# Changing a minibinder against a Eubacteriales zinc-ribbon protein

The starting design is a helical, 70-residue minibinder that lies across the loops of a zinc-ribbon domain-containing protein from Eubacteriales.

Target sequence: MAFTHKTARYKVIADSGGNRYSFFCDITGALLHTTDPIQAETQEQELETAWEDARKYFNRCHKCGKWVSNAMYNADVAECVECAPWEDPPRYCSHCGKEITSAEIFCPRCGKRLQYGGEGL

Starting design: SARRMLRRQARYRRRFSPEIRRILARLTREITAEAIAELRRAVREDKGMSARMRAFLEELVVVLERDAAQ

Binder helix 4 runs from target W86 to the target loop around T28 and A30. Along it, R52 forms salt bridges with target D76 and D88, M53 and F56 rest against target W86, and E59 hydrogen bonds to target T28 and S69. On helix 1, Y12 also meets target W86, while R14 pairs its backbone with that of target R91 and Y92.

All structures and binding outcomes here are computational estimates, and none has been measured. Each design is made from the parent sequence, meaning the best one so far.

## Design 1: R4A+M49I

The R4A+M49I variant looks, in the prediction, like a far worse binder than the parent sequence. Alanine removes helix 1's salt bridge to target E82, along with a possible repulsion from target K66. Loop residue M49 only grazes target R91. The variant cannot be placed reliably, and the effects of the two changes cannot be separated.

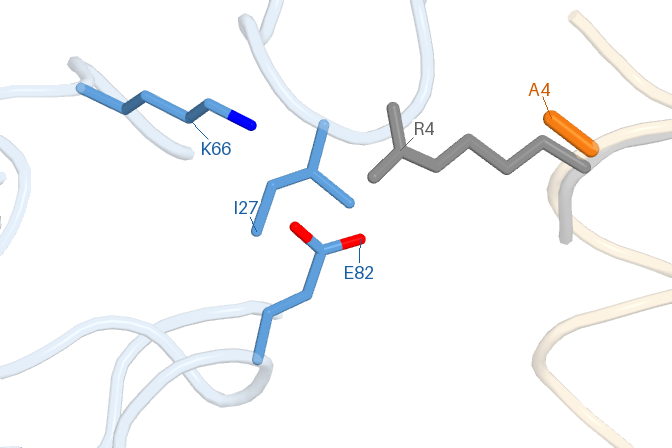
R4A near target I27, K66 and E82, with the old side chain gray, the new one orange and target residues blue. In every panel, a dashed line is a polar contact in that particular model; some don't hold up in repeat predictions, and the text doesn't count them.

## Design 2: V63Q

Variant V63Q, modelled against the target, shows a large loss in affinity. V63 on helix 4 sits against target T28 and A30. No dependable pose emerges with glutamine, but this single change suggests that a longer, polar side chain suits the small patch poorly.

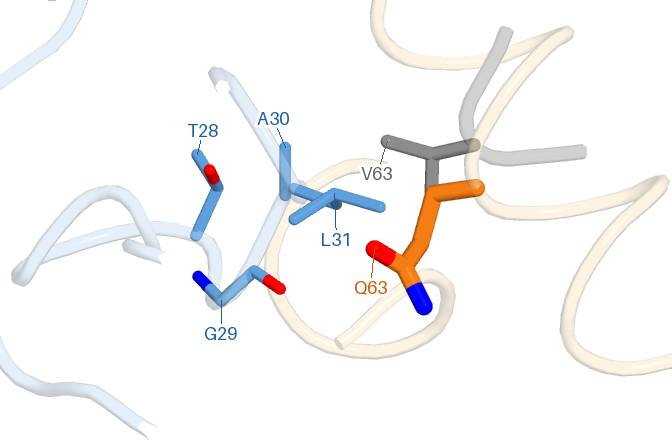
V63Q beside target T28, G29, A30 and L31.

## Design 3: S1A+R13K

The predicted grip of the S1A+R13K variant loosens. In the parent, the N-terminal S1 bonds to target I27 through backbone atoms that alanine also has, and R13 on helix 1 has no consistent partner. These contacts do not explain the loss, and the variant's position is uncertain.

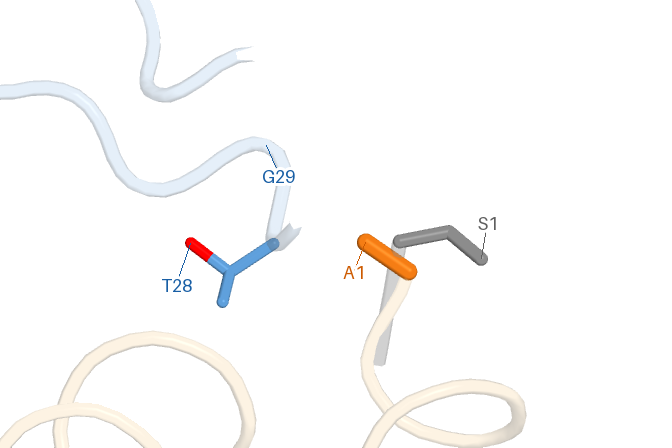
S1A near target T28 and G29.

## Design 4: M49Q+E59T

If M49Q+E59T is made, binding is expected to be much poorer. The parent's E59 hydrogen bonds to target T28 and S69 and lies against T28, A30, A71 and M72. Threonine may be too short to span that site, though there is no reliable pose to check. The polar replacement for loop residue M49 may also contribute.

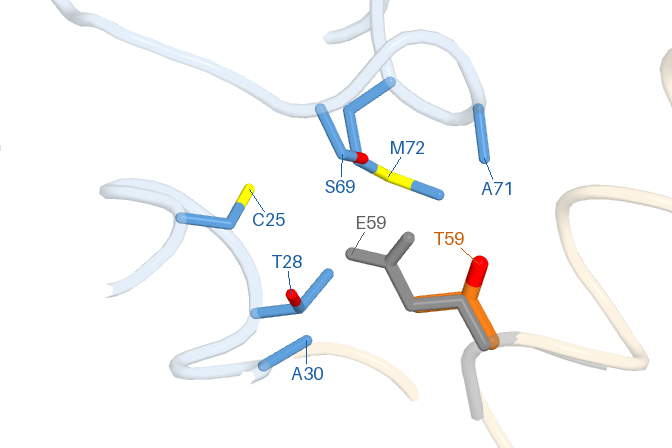
E59T laid onto the parent's pose, among target T28, A30, S69, A71 and M72.

## Design 5: S17F+E59A

The S17F+E59A variant is predicted to be a far worse binder than the parent sequence. A59 has no side-chain group to bond with target T28 or S69, and F17 adds bulk to a loop that only brushes target Y92. Either could be why the variant finds no clear placement.

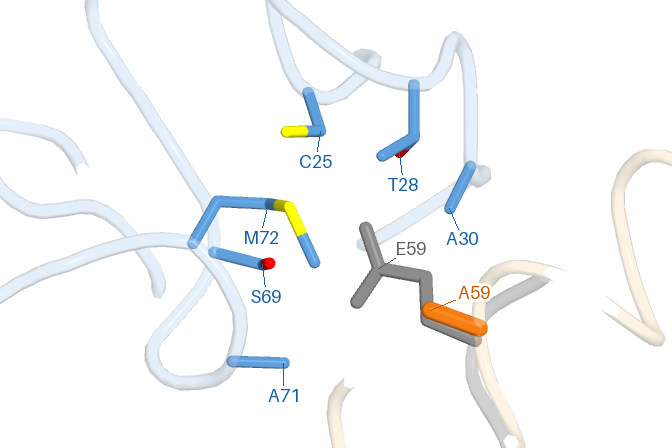
E59A laid onto the parent's pose, near target T28, S69 and A71.

## Design 6: R52E+E59G

For R52E+E59G, the computed result is a large loss in affinity. E52 puts a negative charge where arginine pairs with target D76 and D88, probably turning attraction into repulsion. Glycine removes the E59 side chain and may also destabilize helix 4. The complex is too uncertain to show new contacts.

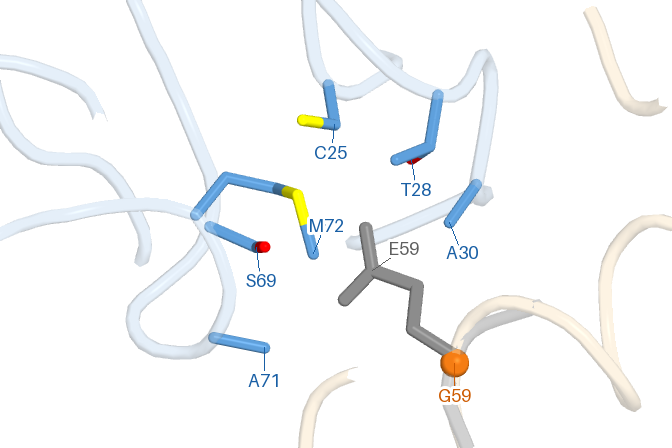
E59G laid onto the parent's pose, near target T28, A30 and S69.

## Design 7: D46E+R66F

The modelled grip of the D46E+R66F variant loosens sharply. E46 keeps the charge of the loop's salt bridge to target R91 but lengthens the side chain. F66, on helix 4, cannot donate arginine's hydrogen bond to the backbone of target G29. Without a trustworthy pose, both remain possible causes.

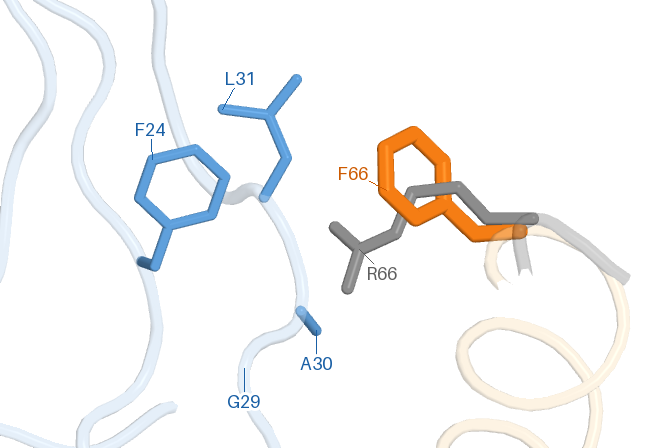
R66F beside target F24, G29, A30 and L31.

## Design 8: A10T+E59Y

With A10T+E59Y, predicted binding is much poorer. A10 on helix 1 makes no lasting contact in the parent. Tyrosine can hydrogen bond, but its ring may not fit where E59 lies between target T28 and S69. The variant's placement is unresolved, so crowding is only an inference.

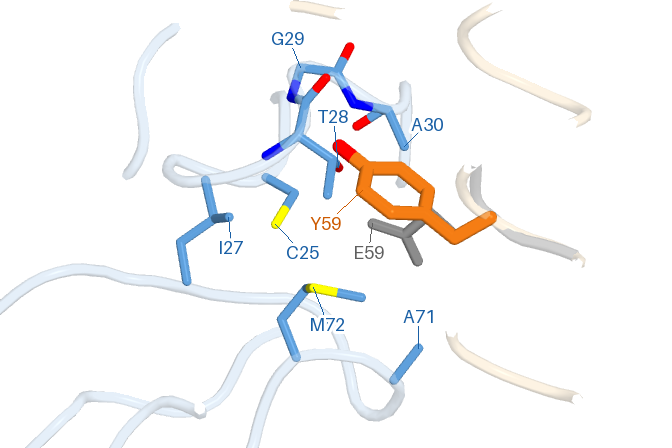
E59Y laid onto the parent's pose, among target T28, A30, A71 and M72.

## Design 9: R14V+R52K

The R14V+R52K variant looks like a far worse binder in the prediction. Valine branches close to the main chain and could disturb position 14's backbone pairing with target R91 and Y92. K52 stays positive but lacks arginine's broad guanidinium group, which suits bridging target D76 and D88. No firm pose is available to test either idea.

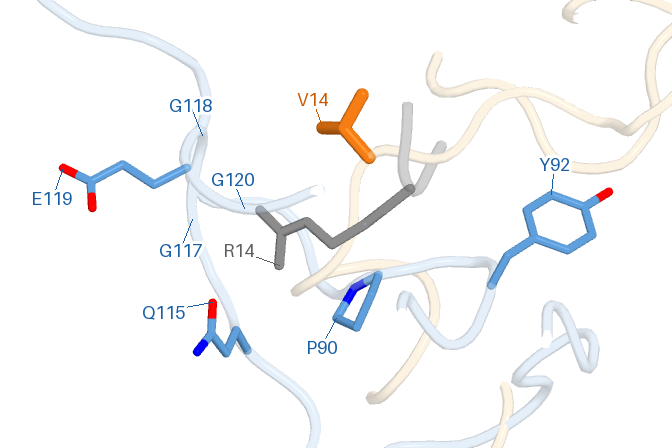
R14V laid onto the parent's pose, near target P90, Y92, Q115 and G117.

## Design 10: R8H+E59P

Variant R8H+E59P shows a large loss in computed affinity. R8 on helix 1 only skims target E82. Proline removes E59's bonds to target T28 and S69 and probably distorts helix 4, and the variant has no well-defined position. Every replacement of E59 so far accompanies a large predicted loss, though always alongside another change.

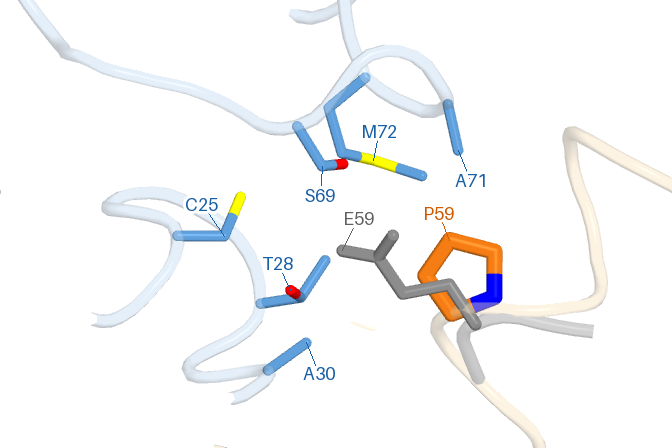
E59P laid onto the parent's pose, near target T28, S69 and M72.

## Design 11: R15F+M49H

The grip of the R15F+M49H variant is predicted to loosen. R15 on helix 1 donates hydrogen bonds to the backbone of target W86, D88 and G117, which a phenyl ring cannot do. That seems a likelier cause than altering M49's faint contact with target R91, but the changes come together and the new pose is uncertain.

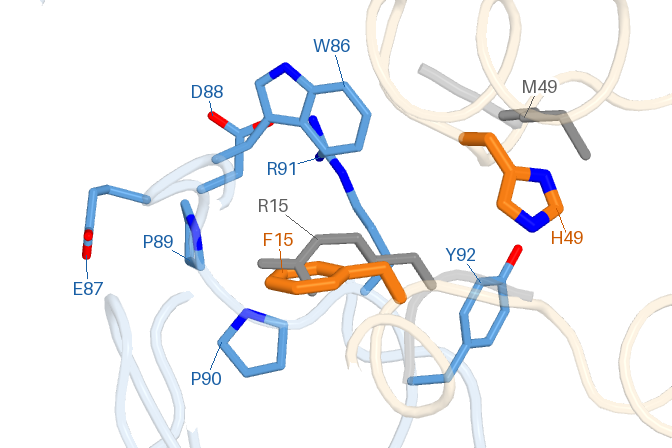
R15F and M49H along the target stretch from W86 to Y92.

## Design 12: R14M+M49W

If R14M+M49W is made, binding is expected to be much poorer. Methionine could preserve R14's packing against target P90 and S94, but not its side-chain bond to the backbone of G117. Tryptophan adds a large ring to the binder loop near target R91. No reliable arrangement emerges, and the starting design remains the parent sequence.

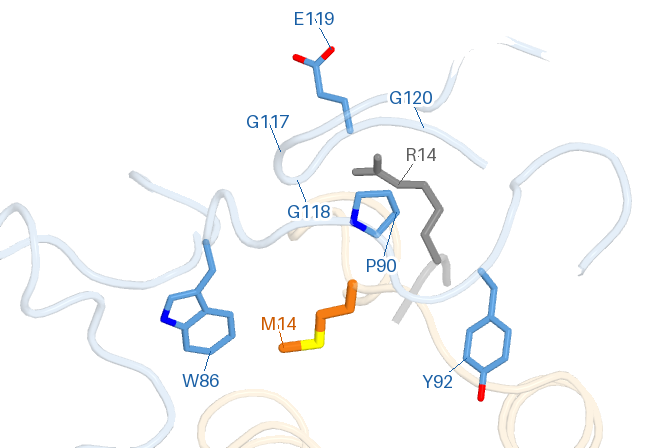
R14M laid onto the parent's pose, near target W86, P90, Y92 and G117.

## Design 13: M53F

The M53F variant is predicted to be a better binder than the parent sequence. F53 on helix 4 keeps methionine's contact with target W86 and also reaches D88. A flat, rigid ring plausibly covers this tryptophan-centred surface more fully. Elsewhere, binder R14 gains contact with target Q115, and S1 loses its backbone bond to target I27. M53F is carried forward.

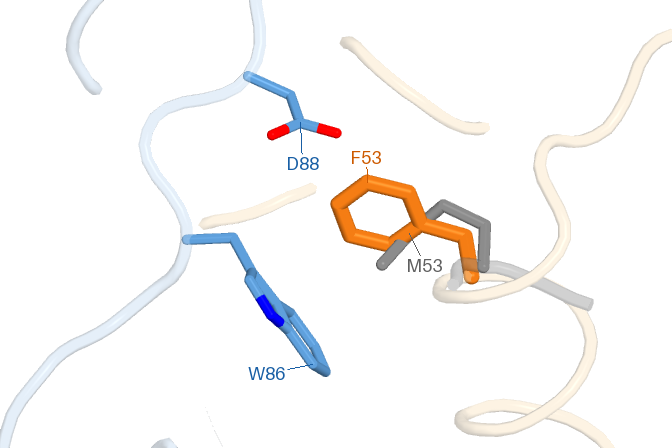
M53F beside target W86 and D88.

## Design 14: R14H+V62F

Variant R14H+V62F, modelled against the target, shows a gain in affinity. H14 retains the backbone pairing with target R91 and Y92 and the packing against P90 and Q115. It adds hydrogen bonds to target Q115 and the backbone of D88 and G117, suggesting that a compact ring able to donate and accept bonds suits this polar site.

On helix 4, F62 reaches target A30, whereas valine has no regular partner. Binder R11 gains a backbone hydrogen bond to target Q115, and R11 and Y12 both meet target G118, while E59 loses touch with target M72. The gain belongs to the pair, and both changes join the parent sequence.

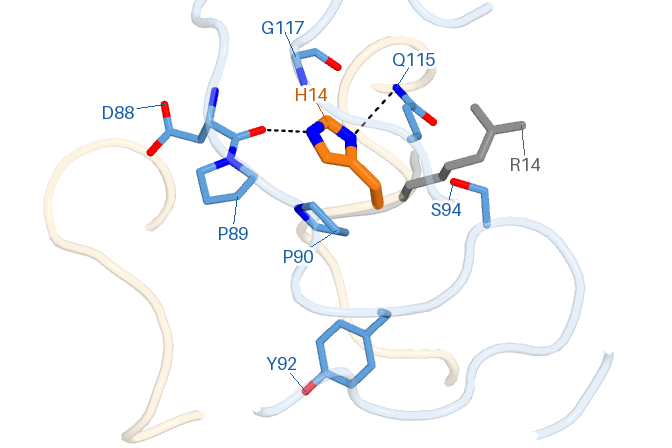
R14H among target D88, P90, Y92, Q115 and G117.

## Design 15: R13L+H14D

The computed grip of the R13L+H14D variant loosens greatly. In this parent, R13 rests against target S94 and L121, and leucine keeps neither contact. D14 holds the backbone pairing and touches target P90 and S94, but loses histidine's bonds to D88, Q115 and G117. Aspartate cannot donate to backbone carbonyls and may be repelled by target D88.

Binder R11 and Y12 also lose their newly gained contacts. Fresh ones, from R11 to target L121 and from R15 to target D88 and P90, apparently do not compensate.

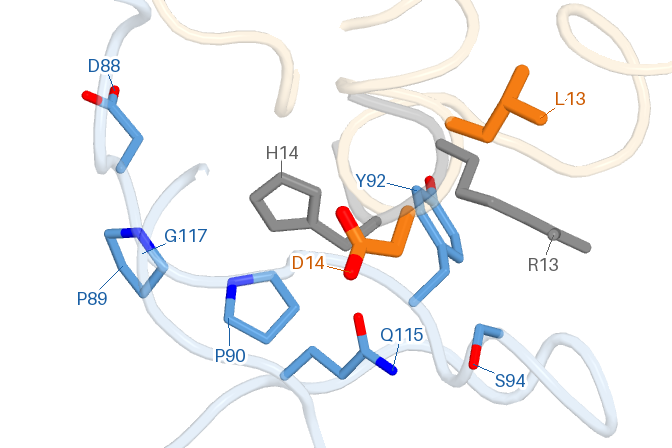
H14D and R13L near target D88, P90, S94, Q115 and G117.

## Design 16: H14R

If H14R is made, binding is expected to be much poorer. Restoring arginine removes the ring that bonds to target D88, Q115 and G117, and leaves no convincing pose. Because F53 and F62 stay in place, this design isolates position 14: in this background, the predictions strongly prefer histidine. It does not show what F62 contributes alongside H14.

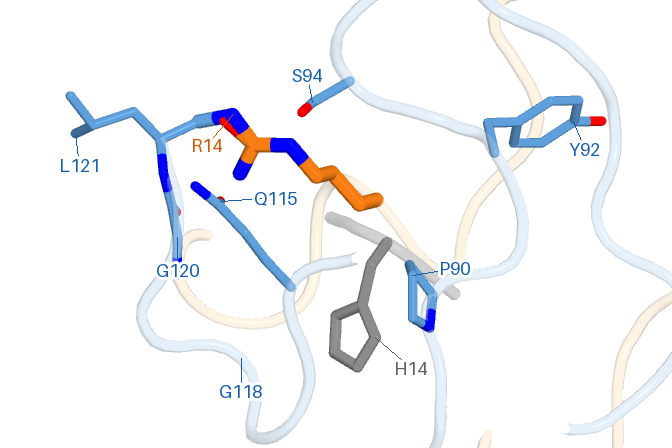
H14R near target P90, Y92, S94 and Q115.

## Design 17: R52W+F62Y

The R52W+F62Y variant is modelled as a far worse binder than the parent sequence. Tryptophan cannot form R52's salt bridges to target D76 and D88, and Y62 adds a hydroxyl to the ring that meets target A30. The variant cannot be positioned with confidence. Disrupted salt bridges would fit all the R52 replacements, though none is made alone.

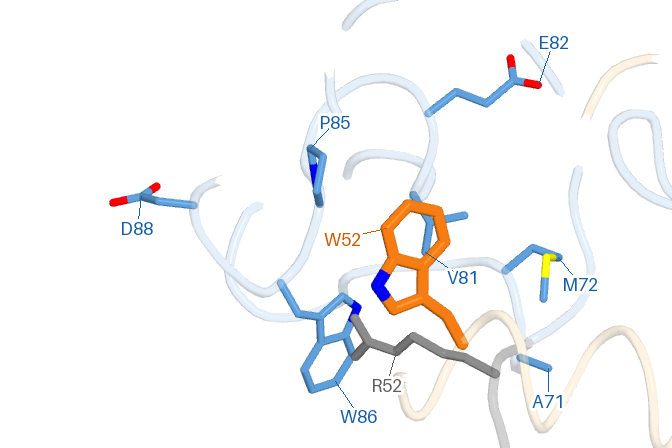
R52W near target M72, P85, W86 and D88.

## Design 18: T28E+R66Q

Variant T28E+R66Q shows a gain in predicted affinity. The binder's own position 28, on helix 2, has no persistent target contact as either threonine or glutamate. Q66 keeps the hydrogen bond to the backbone of target G29 and adds one to that of L31. An amide both donates and accepts, which plausibly suits an exposed stretch of main chain.

Binder F62 now also touches target L31, and S1 pairs with the backbone of target T28. The contacts point toward Q66, but an indirect effect of E28 cannot be excluded. Both changes are kept.

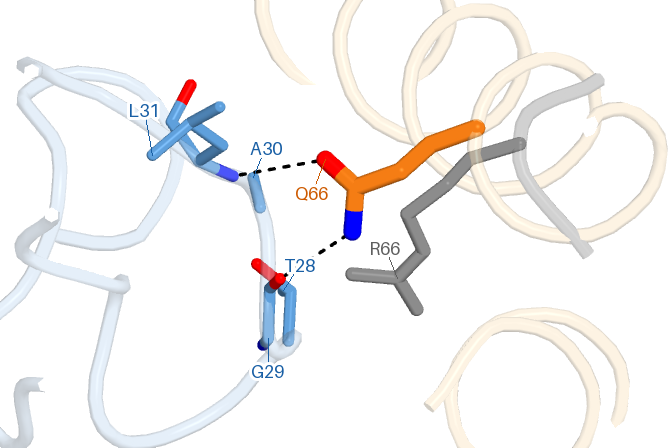
R66Q beside target T28, G29, A30 and L31.

## The resulting design: R14H+T28E+M53F+V62F+R66Q

Design 18 is the best overall. It is predicted to bind far better than the starting design, and its interface is modelled with confidence.

Final sequence: SARRMLRRQARYRHRFSPEIRRILARLEREITAEAIAELRRAVREDKGMSARFRAFLEELVFVLEQDAAQ

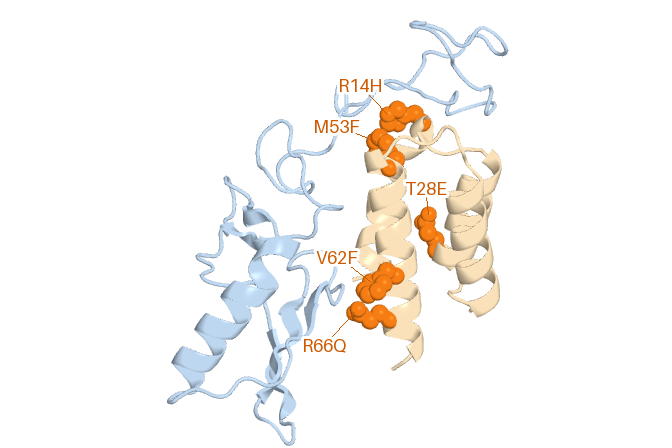
The whole final complex, with the target pale blue, the binder pale orange and side chains that differ from the start as orange spheres.

## What this target wants from a binder

The predictions favor a binder that covers target W86 with aromatic side chains and offers hydrogen bonds to the backbone of the target's loops. The firmest evidence, from single changes, supports histidine at binder position 14, phenylalanine at 53 and a small nonpolar valine at 63. Binder Y12 and F56 also lie against target W86, but neither is varied.

Paired changes support, less directly, arginine at 52 for target D76 and D88, glutamate at 59 for target T28 and S69, and a hydrogen-bond donor at 15. Along target G29 to L31, the favored design places phenylalanine at 62 and glutamine at 66.

The predictions argue against glutamine at 63, against giving up histidine at 14, and against replacing R52 or E59. Keeping a charge is no guarantee, since the designs containing R52K or D46E also fare much worse. Size, shape and hydrogen-bonding groups all appear to matter when fitting a side chain to these loops.